The target is the flagellar protein FliL from Planctomycetota.

Target sequence: MRCQLRVQALFFGISTTCFLLNGCFNAESLIEARRAEAIGARLVEVDLGKFHISLPQPAETTAVAEVQFHVFGQVAYRNLELVEESLEKNGPEIRHRLLLATRQLKPSEIVDPELQSLRSHIANVFNETLPEEPLQSVGFYNFRFSDL

Starting minibinder sequence: QEYYADSVEIELRGRTFVLAKAQPRPHRRLPPPSESGNPELRAAYEEMLAAFREARGEGVDEEAAQENFAEKASAFAELYRAAWEELEAEEAQ

Predicted starting complex, target first:
Amino acid sequence: MRCQLRVQALFFGISTTCFLLNGCFNAESLIEARRAEAIGARLVEVDLGKFHISLPQPAETTAVAEVQFHVFGQVAYRNLELVEESLEKNGPEIRHRLLLATRQLKPSEIVDPELQSLRSHIANVFNETLPEEPLQSVGFYNFRFSDL
Amino acid sequence: QEYYADSVEIELRGRTFVLAKAQPRPHRRLPPPSESGNPELRAAYEEMLAAFREARGEGVDEEAAQENFAEKASAFAELYRAAWEELEAEEAQ
């Protein structure tokens, strides 16, 4: 009888079709996962704040030395919200550590058009305090040294 | 690409010196000026640094020391800008 043959063919057809559809869904899921990874990995700027820090002076001088800067960091987009929350929570500790690191600046680190040492010190302070070392780089919107 | 600063400024007792202006950077950074392969740039940097230390000292002629620092900083900045432009031109090829 043809009924039993039709049922078997229908089962194979359904199984083959379902298998192909699942393969297509898996490919689309992989593409979406790759897009999500790319979006999360893109770098975004986060404002790290403005700082006004007095520098140590030799005991015999009455002059005041200070640095002022407005600094930003670059973080992966997936970390942005966590970084912003942690900056708010840890603000006083970060400012204290940054003060300590900045007060150790030498003349050669100040008269540096790249500010390489200062950028490194700032990056270290934030990455030691924030979860999972999120800053990939540090830059300045401005920097000023003043020997008043 | 990163910006360092719109300007790197040094103020000595009311007089302001602009050491560098920030610009978009190529993929590579210049080495620290003290480690430059260009001996003229290294020498200009060391002279600027010495002049900076002198201009901050007490018991010196402050006006003369600040003028000397301004001259050395200007000479360095010109060489540094030229090195930057050369790097930028190489990366544009």
């Amino acid at each position: 009888m043809r009924c039993q043959l039709r049922v078997q063919a229908l089962f194979f057809g359904i199984s083959t079709t379902c298998f192909l559809l699942n393969g297509c869904f898996n490919a689309e899921s992989l593409i979406e996962a790759r897009r999500a990874e790319a979006i999360g990995a893109r770098l975004v700027e986060v404002d790290l704040g403005k700082f006004h820090i007095s520098l140590p002076q030799p005991a015999e001088t009455t002059a005041v030395a200070e640095v002022q800067f407005h600094v930003f960091g670059q973080v992966a987009y997936r970390n942005l919200e966590l970084v912003e929350e942690s900056l708010e929570k840890n603000g006083p500790e970060i400012r204290h550590r940054l003060l300590l690191a900045t007060r150790q600046l030498k003349p050669s680190e100040i008269v540096d058009p790249e500010l390489q040492s200062l950028r490194s010190h700032i990056a270290n302070v934030f990455n030691e305090t924030l979860p999972e070392e999120p800053l990939q780089s540090v830059g300045f919107y401005n920097f000023r040294f003043s020997d008043l | 690409q990163e910006y360092y600063a719109d300007s790197v400024e040094i103020e000595l007792r009311g007089r302001t010196f602009v050491l560098a202006k920030a610009q978009p950077r190529p993929h590579r950074r210049l080495p620290p000026p003290s480690e430059s392969g260009n001996p003229e740039l290294r020498a200009a940097y060391e002279e600027m640094l010495a002049a900076f230390r002198e201009a901050r000292g007490e018991g010196v002629d402050e006006e003369a020391a600040q003028e000397n620092f301004a001259e050395k900083a200007s000479a360095f900045a010109e060489l540094y800008r030229a090195a930057w432009e050369e790097l930028e031109a190489e990366e544009a090829q």

All structures and effects on binding described here are computed, not measured, and may be mistaken.

## Step 1: Positions 5 and 16

Ala5Ser/Thr16Val improved predicted binding over the starting design. Binder position 5, in a loop, only grazed the target's Phe140 and Tyr141 as either residue. In strand 2, Thr16 had hydrogen-bonded to the target's Arg144, which valine merely brushed, and the binder's Asp6 lost its backbone hydrogen bond to Tyr141. These losses do not explain the gain. The variant became the template, the design on which further replacements were made.

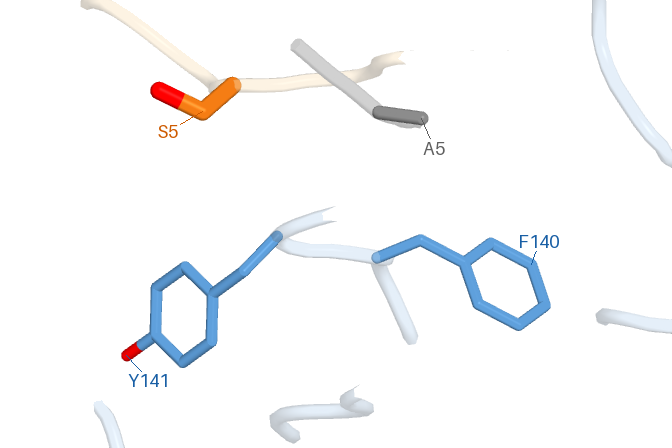
Ala5Ser near Phe140 and Tyr141, with the old side chain gray, the new one orange and target residues blue. Only one of the repeated predictions is pictured each time, with dashes for its possible hydrogen bonds; the text follows the consensus of the predictions, so the two can differ.

## Step 2: Position 45

Tyr45Phe, in helix 1, was expected to enhance affinity. The tyrosine had hydrogen-bonded to the backbone of the target's Ser108, whereas phenylalanine lay against both Ser108 and Val111. Elsewhere, the binder's Arg29 came to rest against the target's Arg119. Burying a hydroxyl costs it its water partners, so a plain aromatic ring probably suits the surface around Val111 better. Phe45 was carried forward.

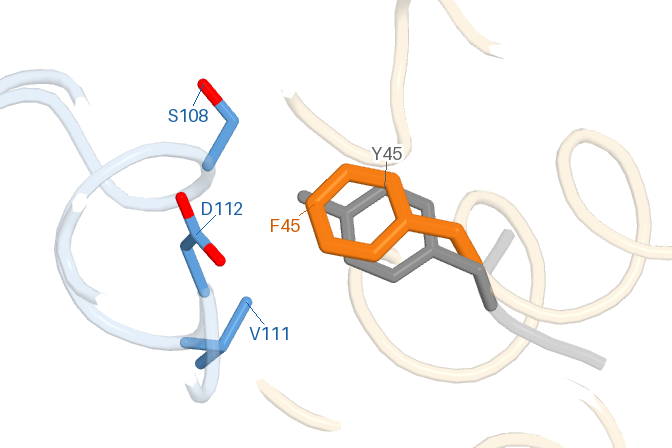
Tyr45Phe with the target's Ser108, Val111 and Asp112.

## Step 3: Positions 77 and 88

With Ala77Val/Glu88Gln, predicted binding improved. Both positions lie in helix 2, and neither made lasting contact with FliL before or after. The only addition at the interface was packing between the binder's Glu11 and the target's Arg144. An indirect effect through the binder's fold or charge is possible, but the contacts give no clear explanation. Both replacements joined the template.

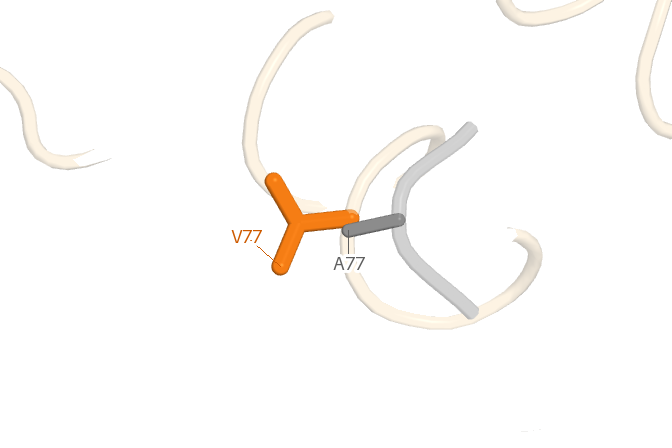
Ala77Val, with no target residue near enough to draw.

## Step 4: Positions 7 and 27

Ser7Thr/His27Lys left predicted binding essentially unchanged. In strand 1, threonine kept serine's backbone hydrogen bond to the target's Phe143, an interaction that needs no particular side chain. Loop position 27 had no persistent partner on FliL as histidine or lysine. The template was retained.

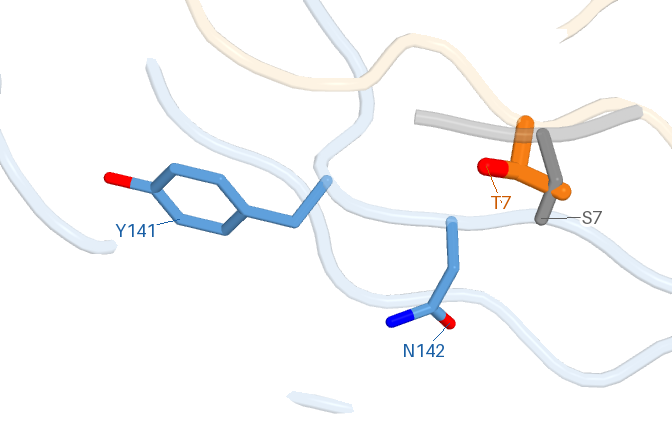
Ser7Thr beside the target's Tyr141 and Asn142.

## Step 5: Position 7

Ser7Thr alone also had no appreciable effect on predicted affinity. The main-chain bond to the target's Phe143 persisted, and the extra methyl group found no new partner. The binder's Tyr80 lost its hydrogen bond to the target's Glu114 at no evident cost. Ser7 stayed in the template.

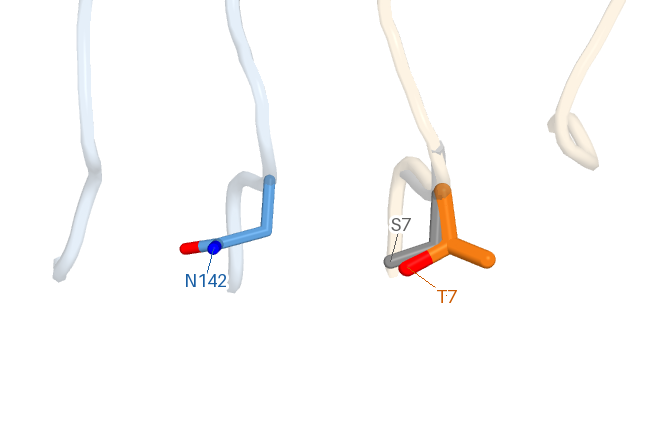
Ser7Thr next to the target's Asn142.

## Step 6: Positions 26 and 27

Predicted binding was about the same with Pro26Gly/His27Lys. Neither loop position engaged FliL in either form. Elsewhere, the binder's Asp6 gained a hydrogen bond to the backbone of the target's Phe140 and Val8 met Phe143, while the binder's Leu30 lost its backbone bond to Gln116. These shifts may have balanced out, and the pair was not adopted.

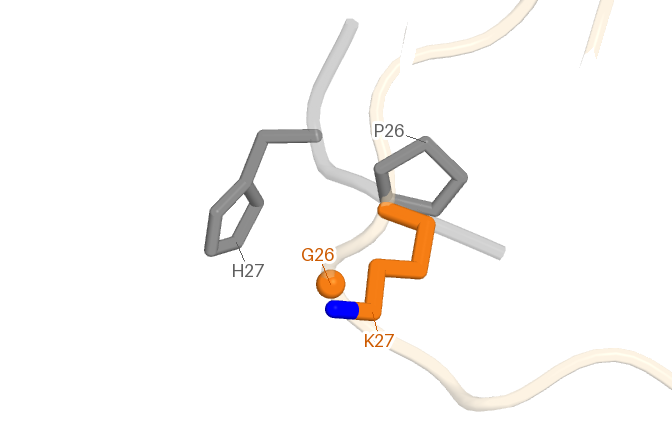
Pro26Gly/His27Lys, with no target residue within drawing range.

## Step 7: Positions 1 and 19

Gln1Ile/Leu19Val was expected to reduce affinity sharply. The binder's first residue stayed clear of FliL either way. In strand 2, Leu19 had rested on the target's Val111, but the shorter valine only skimmed Val111 and Pro113. Added contacts from the binder's Val8, Ile10 and Pro33 did not compensate. Lost hydrophobic reach at position 19 is the likelier cause, although the replacements were not tested separately. The template kept Gln1 and Leu19.

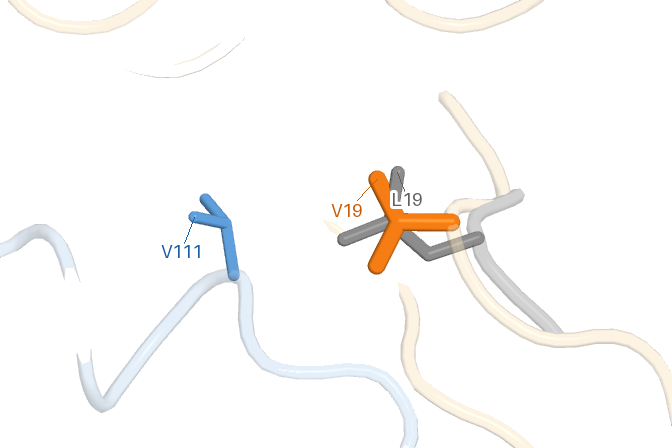
Leu19Val facing the target's Val111.

## Step 8: Positions 19 and 84

Leu19Thr/Trp84Phe reduced predicted binding. Threonine gave up leucine's contact with the target's Val111 and just brushed Pro113. In helix 2, Trp84 had grazed the target's Glu114, and phenylalanine lost even that. The binder's Ile10 shifted from Phe145 to Val111, Glu11 no longer lay along Arg144, and Tyr4 met the target's Phe72.

Like valine, threonine is short and branches close to the backbone, which suggests that position 19 needs leucine's length. Trp84Phe may also have contributed, and both replacements were discarded.

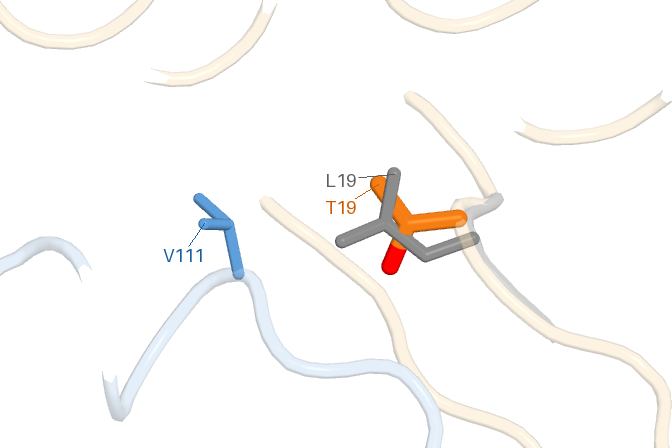
Leu19Thr opposite the target's Val111.

## Step 9: Position 37

Gly37Ser made no real difference to predicted binding. This binder loop position had no sustained contact with FliL as either residue, so the added hydroxyl apparently had nothing to offer the interface. The template kept its glycine.

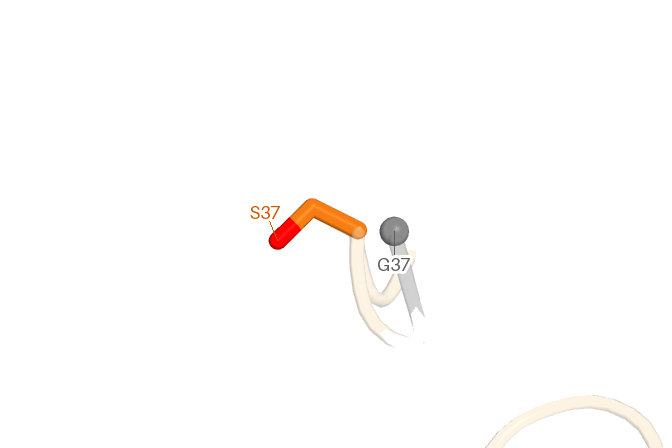
Gly37Ser, with no target residue close enough to show.

## Step 10: Positions 3 and 31

After Tyr3Ala/Pro31Arg, predicted affinity was roughly level with the template's. Position 3 did not engage FliL with or without its ring, and arginine at 31 touched the target's Gln116 as lightly as proline had. The binder's Leu30 lost its backbone bond to Gln116, and Glu11 its packing against Arg144. Both loop positions seemed tolerant, but neither replacement was kept.

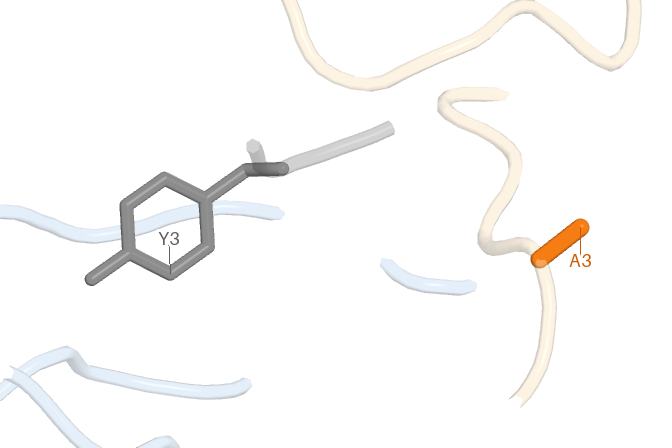
Tyr3Ala, too far from the target for any of its residues to be drawn.

## Step 11: Position 26

On its own, Pro26Gly left predicted binding unchanged. Neither residue held a contact with FliL, though the binder's neighboring Arg25 now lay against the target's Glu45, and His27 hydrogen-bonded to Glu114. Glycine may have let the loop rearrange, but without net benefit, and Pro26 remained.

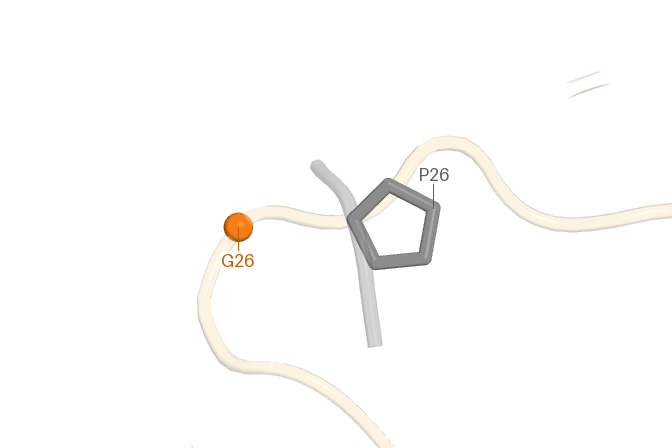
Pro26Gly, with no target residue near enough to appear.

## Step 12: Positions 11 and 45

Predicted binding was reduced by Glu11Leu/Phe45Asn. In strand 1, Glu11 had formed a salt bridge with the target's Arg144, lain along its side chain and hydrogen-bonded to Ser146. Leucine lost these interactions, keeping the backbone bonds to Phe145 and Asp147 and the packing against Ser146. At position 45, the small, polar asparagine left the target's Ser108 and scarcely reached Val111.

Either the missing charge or the missing ring could account for the decline, which new contacts from the binder's Val8, Ile10 and Leu12 did not offset. The template stood.

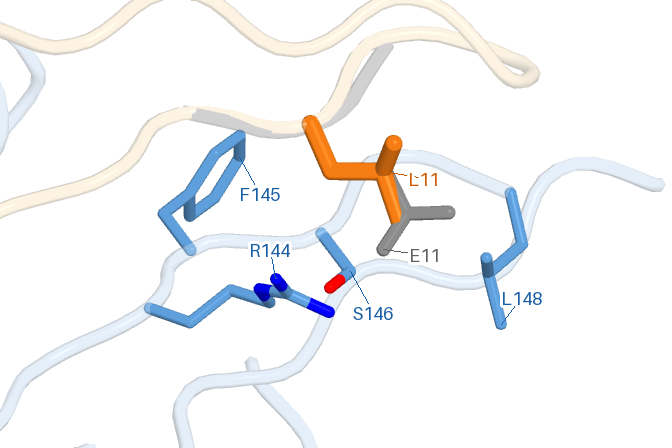
Glu11Leu with the target's Arg144, Phe145, Ser146 and Leu148.

## Step 13: Positions 8 and 11

Val8Lys/Glu11Thr was expected to weaken binding. Like leucine, Thr11 preserved the strand pairing and the packing against the target's Ser146, but lost the Arg144 salt bridge and the Ser146 hydrogen bond. Val8, also in strand 1, had contacted the target's Leu115. Lysine kept that contact, extended to Val111, Pro113 and Phe143, and hydrogen-bonded to the backbone of Ile110, while the binder's Ile10 also met Val111.

The extra contacts may have come at the price of placing a charge among hydrophobic residues. The repeated decline without Glu11 also suggests that its carboxylate matters, though it was never replaced alone. Neither replacement was carried forward.

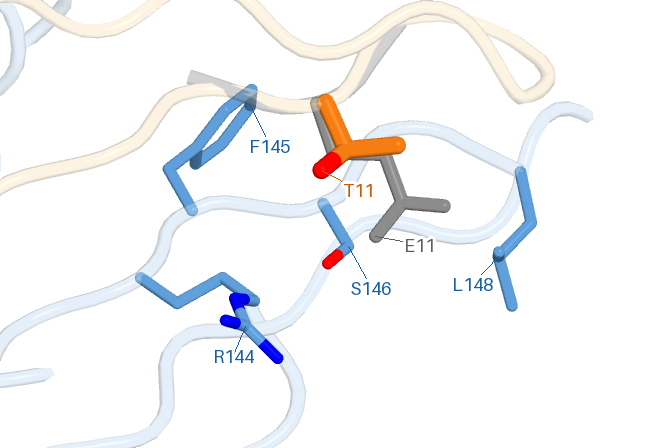
Glu11Thr alongside the target's Arg144, Phe145, Ser146 and Leu148.

## Step 14: Positions 3 and 58

Tyr3Ser/Glu58Asn had little effect on predicted affinity. Binder position 3 again stayed off the target. In the loop after helix 1, Glu58 had hydrogen-bonded to the target's Thr61, whereas asparagine made only glancing contact with Glu60 and Thr61. That bond appeared dispensable, perhaps because water can substitute for it. The template was left as it was.

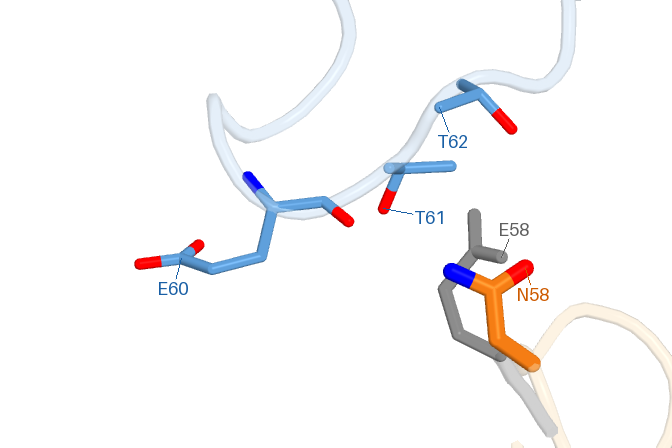
Glu58Asn near the target's Glu60, Thr61 and Thr62.

## Step 15: Positions 13 and 25

With Arg13Lys/Arg25His, predicted binding held steady. Loop residue 13 bonded to the target's Asp147 through its backbone, which lysine did equally well. Arg25 had no stable partner in the template, and histidine only brushed the target's Phe72 and Gln74. The binder's Val8 and Val16 gained contacts with Phe143 and Arg144, respectively, to no evident advantage. The pair was not retained.

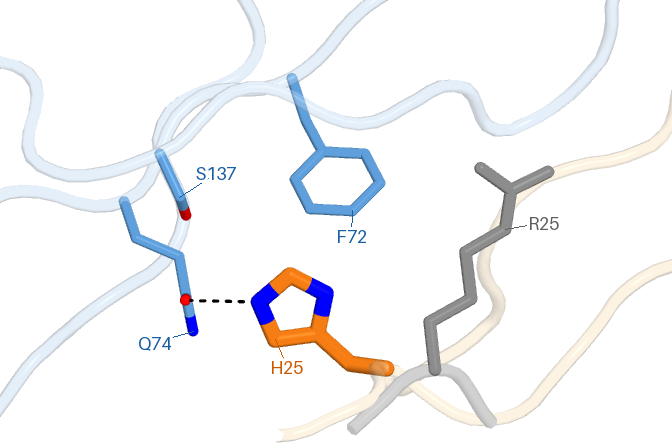
Arg25His with the target's Phe72, Gln74 and Ser137.

## The final design

The best design was the template from step 3, carrying Ala5Ser/Thr16Val/Tyr45Phe/Ala77Val/Glu88Gln. Its predicted binding was greatly improved over the start, and its interface was modelled with confidence.

Final sequence: QEYYSDSVEIELRGRVFVLAKAQPRPHRRLPPPSESGNPELRAAFEEMLAAFREARGEGVDEEAAQENFAEKASAFVELYRAAWEELQAEEAQ

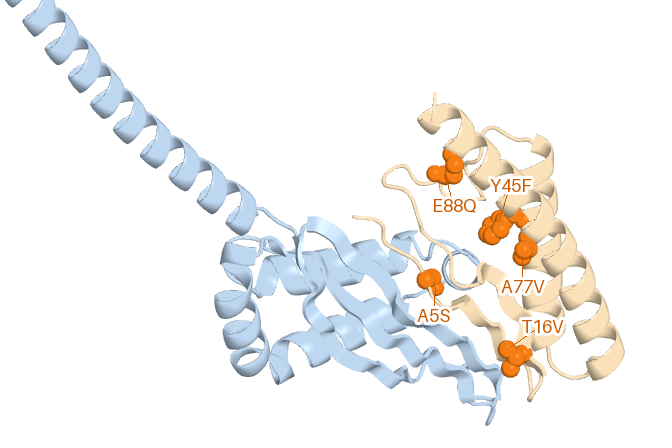
The final complex, with the target pale blue, the binder pale orange and side chains that differ from the start as orange spheres.

## What FliL wants from a binder

The predictions favor a binder strand paired with the target's edge strand, with binder residues 7, 9, 11 and 13 making backbone hydrogen bonds to Phe143, Phe145 and Asp147. Conservative replacements were tolerated at 7 and 13. Complementary charges accompany this pairing: the binder's Glu9 and Glu11 face Arg144, and its Arg56 faces Asp147.

They also favor hydrophobic cover for the target's Pro107, Ser108, Val111 and Phe145, supplied by the binder's Ile10, Leu19, Phe45, Met48, Leu49 and Phe52. Phenylalanine over tyrosine at 45 was the one gain traced to a single replacement. Nearby, the binder's Val8 covers Leu115, Phe76 and Tyr80 cover Pro113, and Arg29 pairs with Glu114, although of these only Val8 was varied.

The predictions argue against short, branched residues at binder position 19, an uncharged residue at 11, a small polar one at 45 and lysine at 8, with the caveat that each was tested alongside another replacement. The replacements tried at loop positions 3, 25, 26, 27, 31, 37 and 58 made little predicted difference.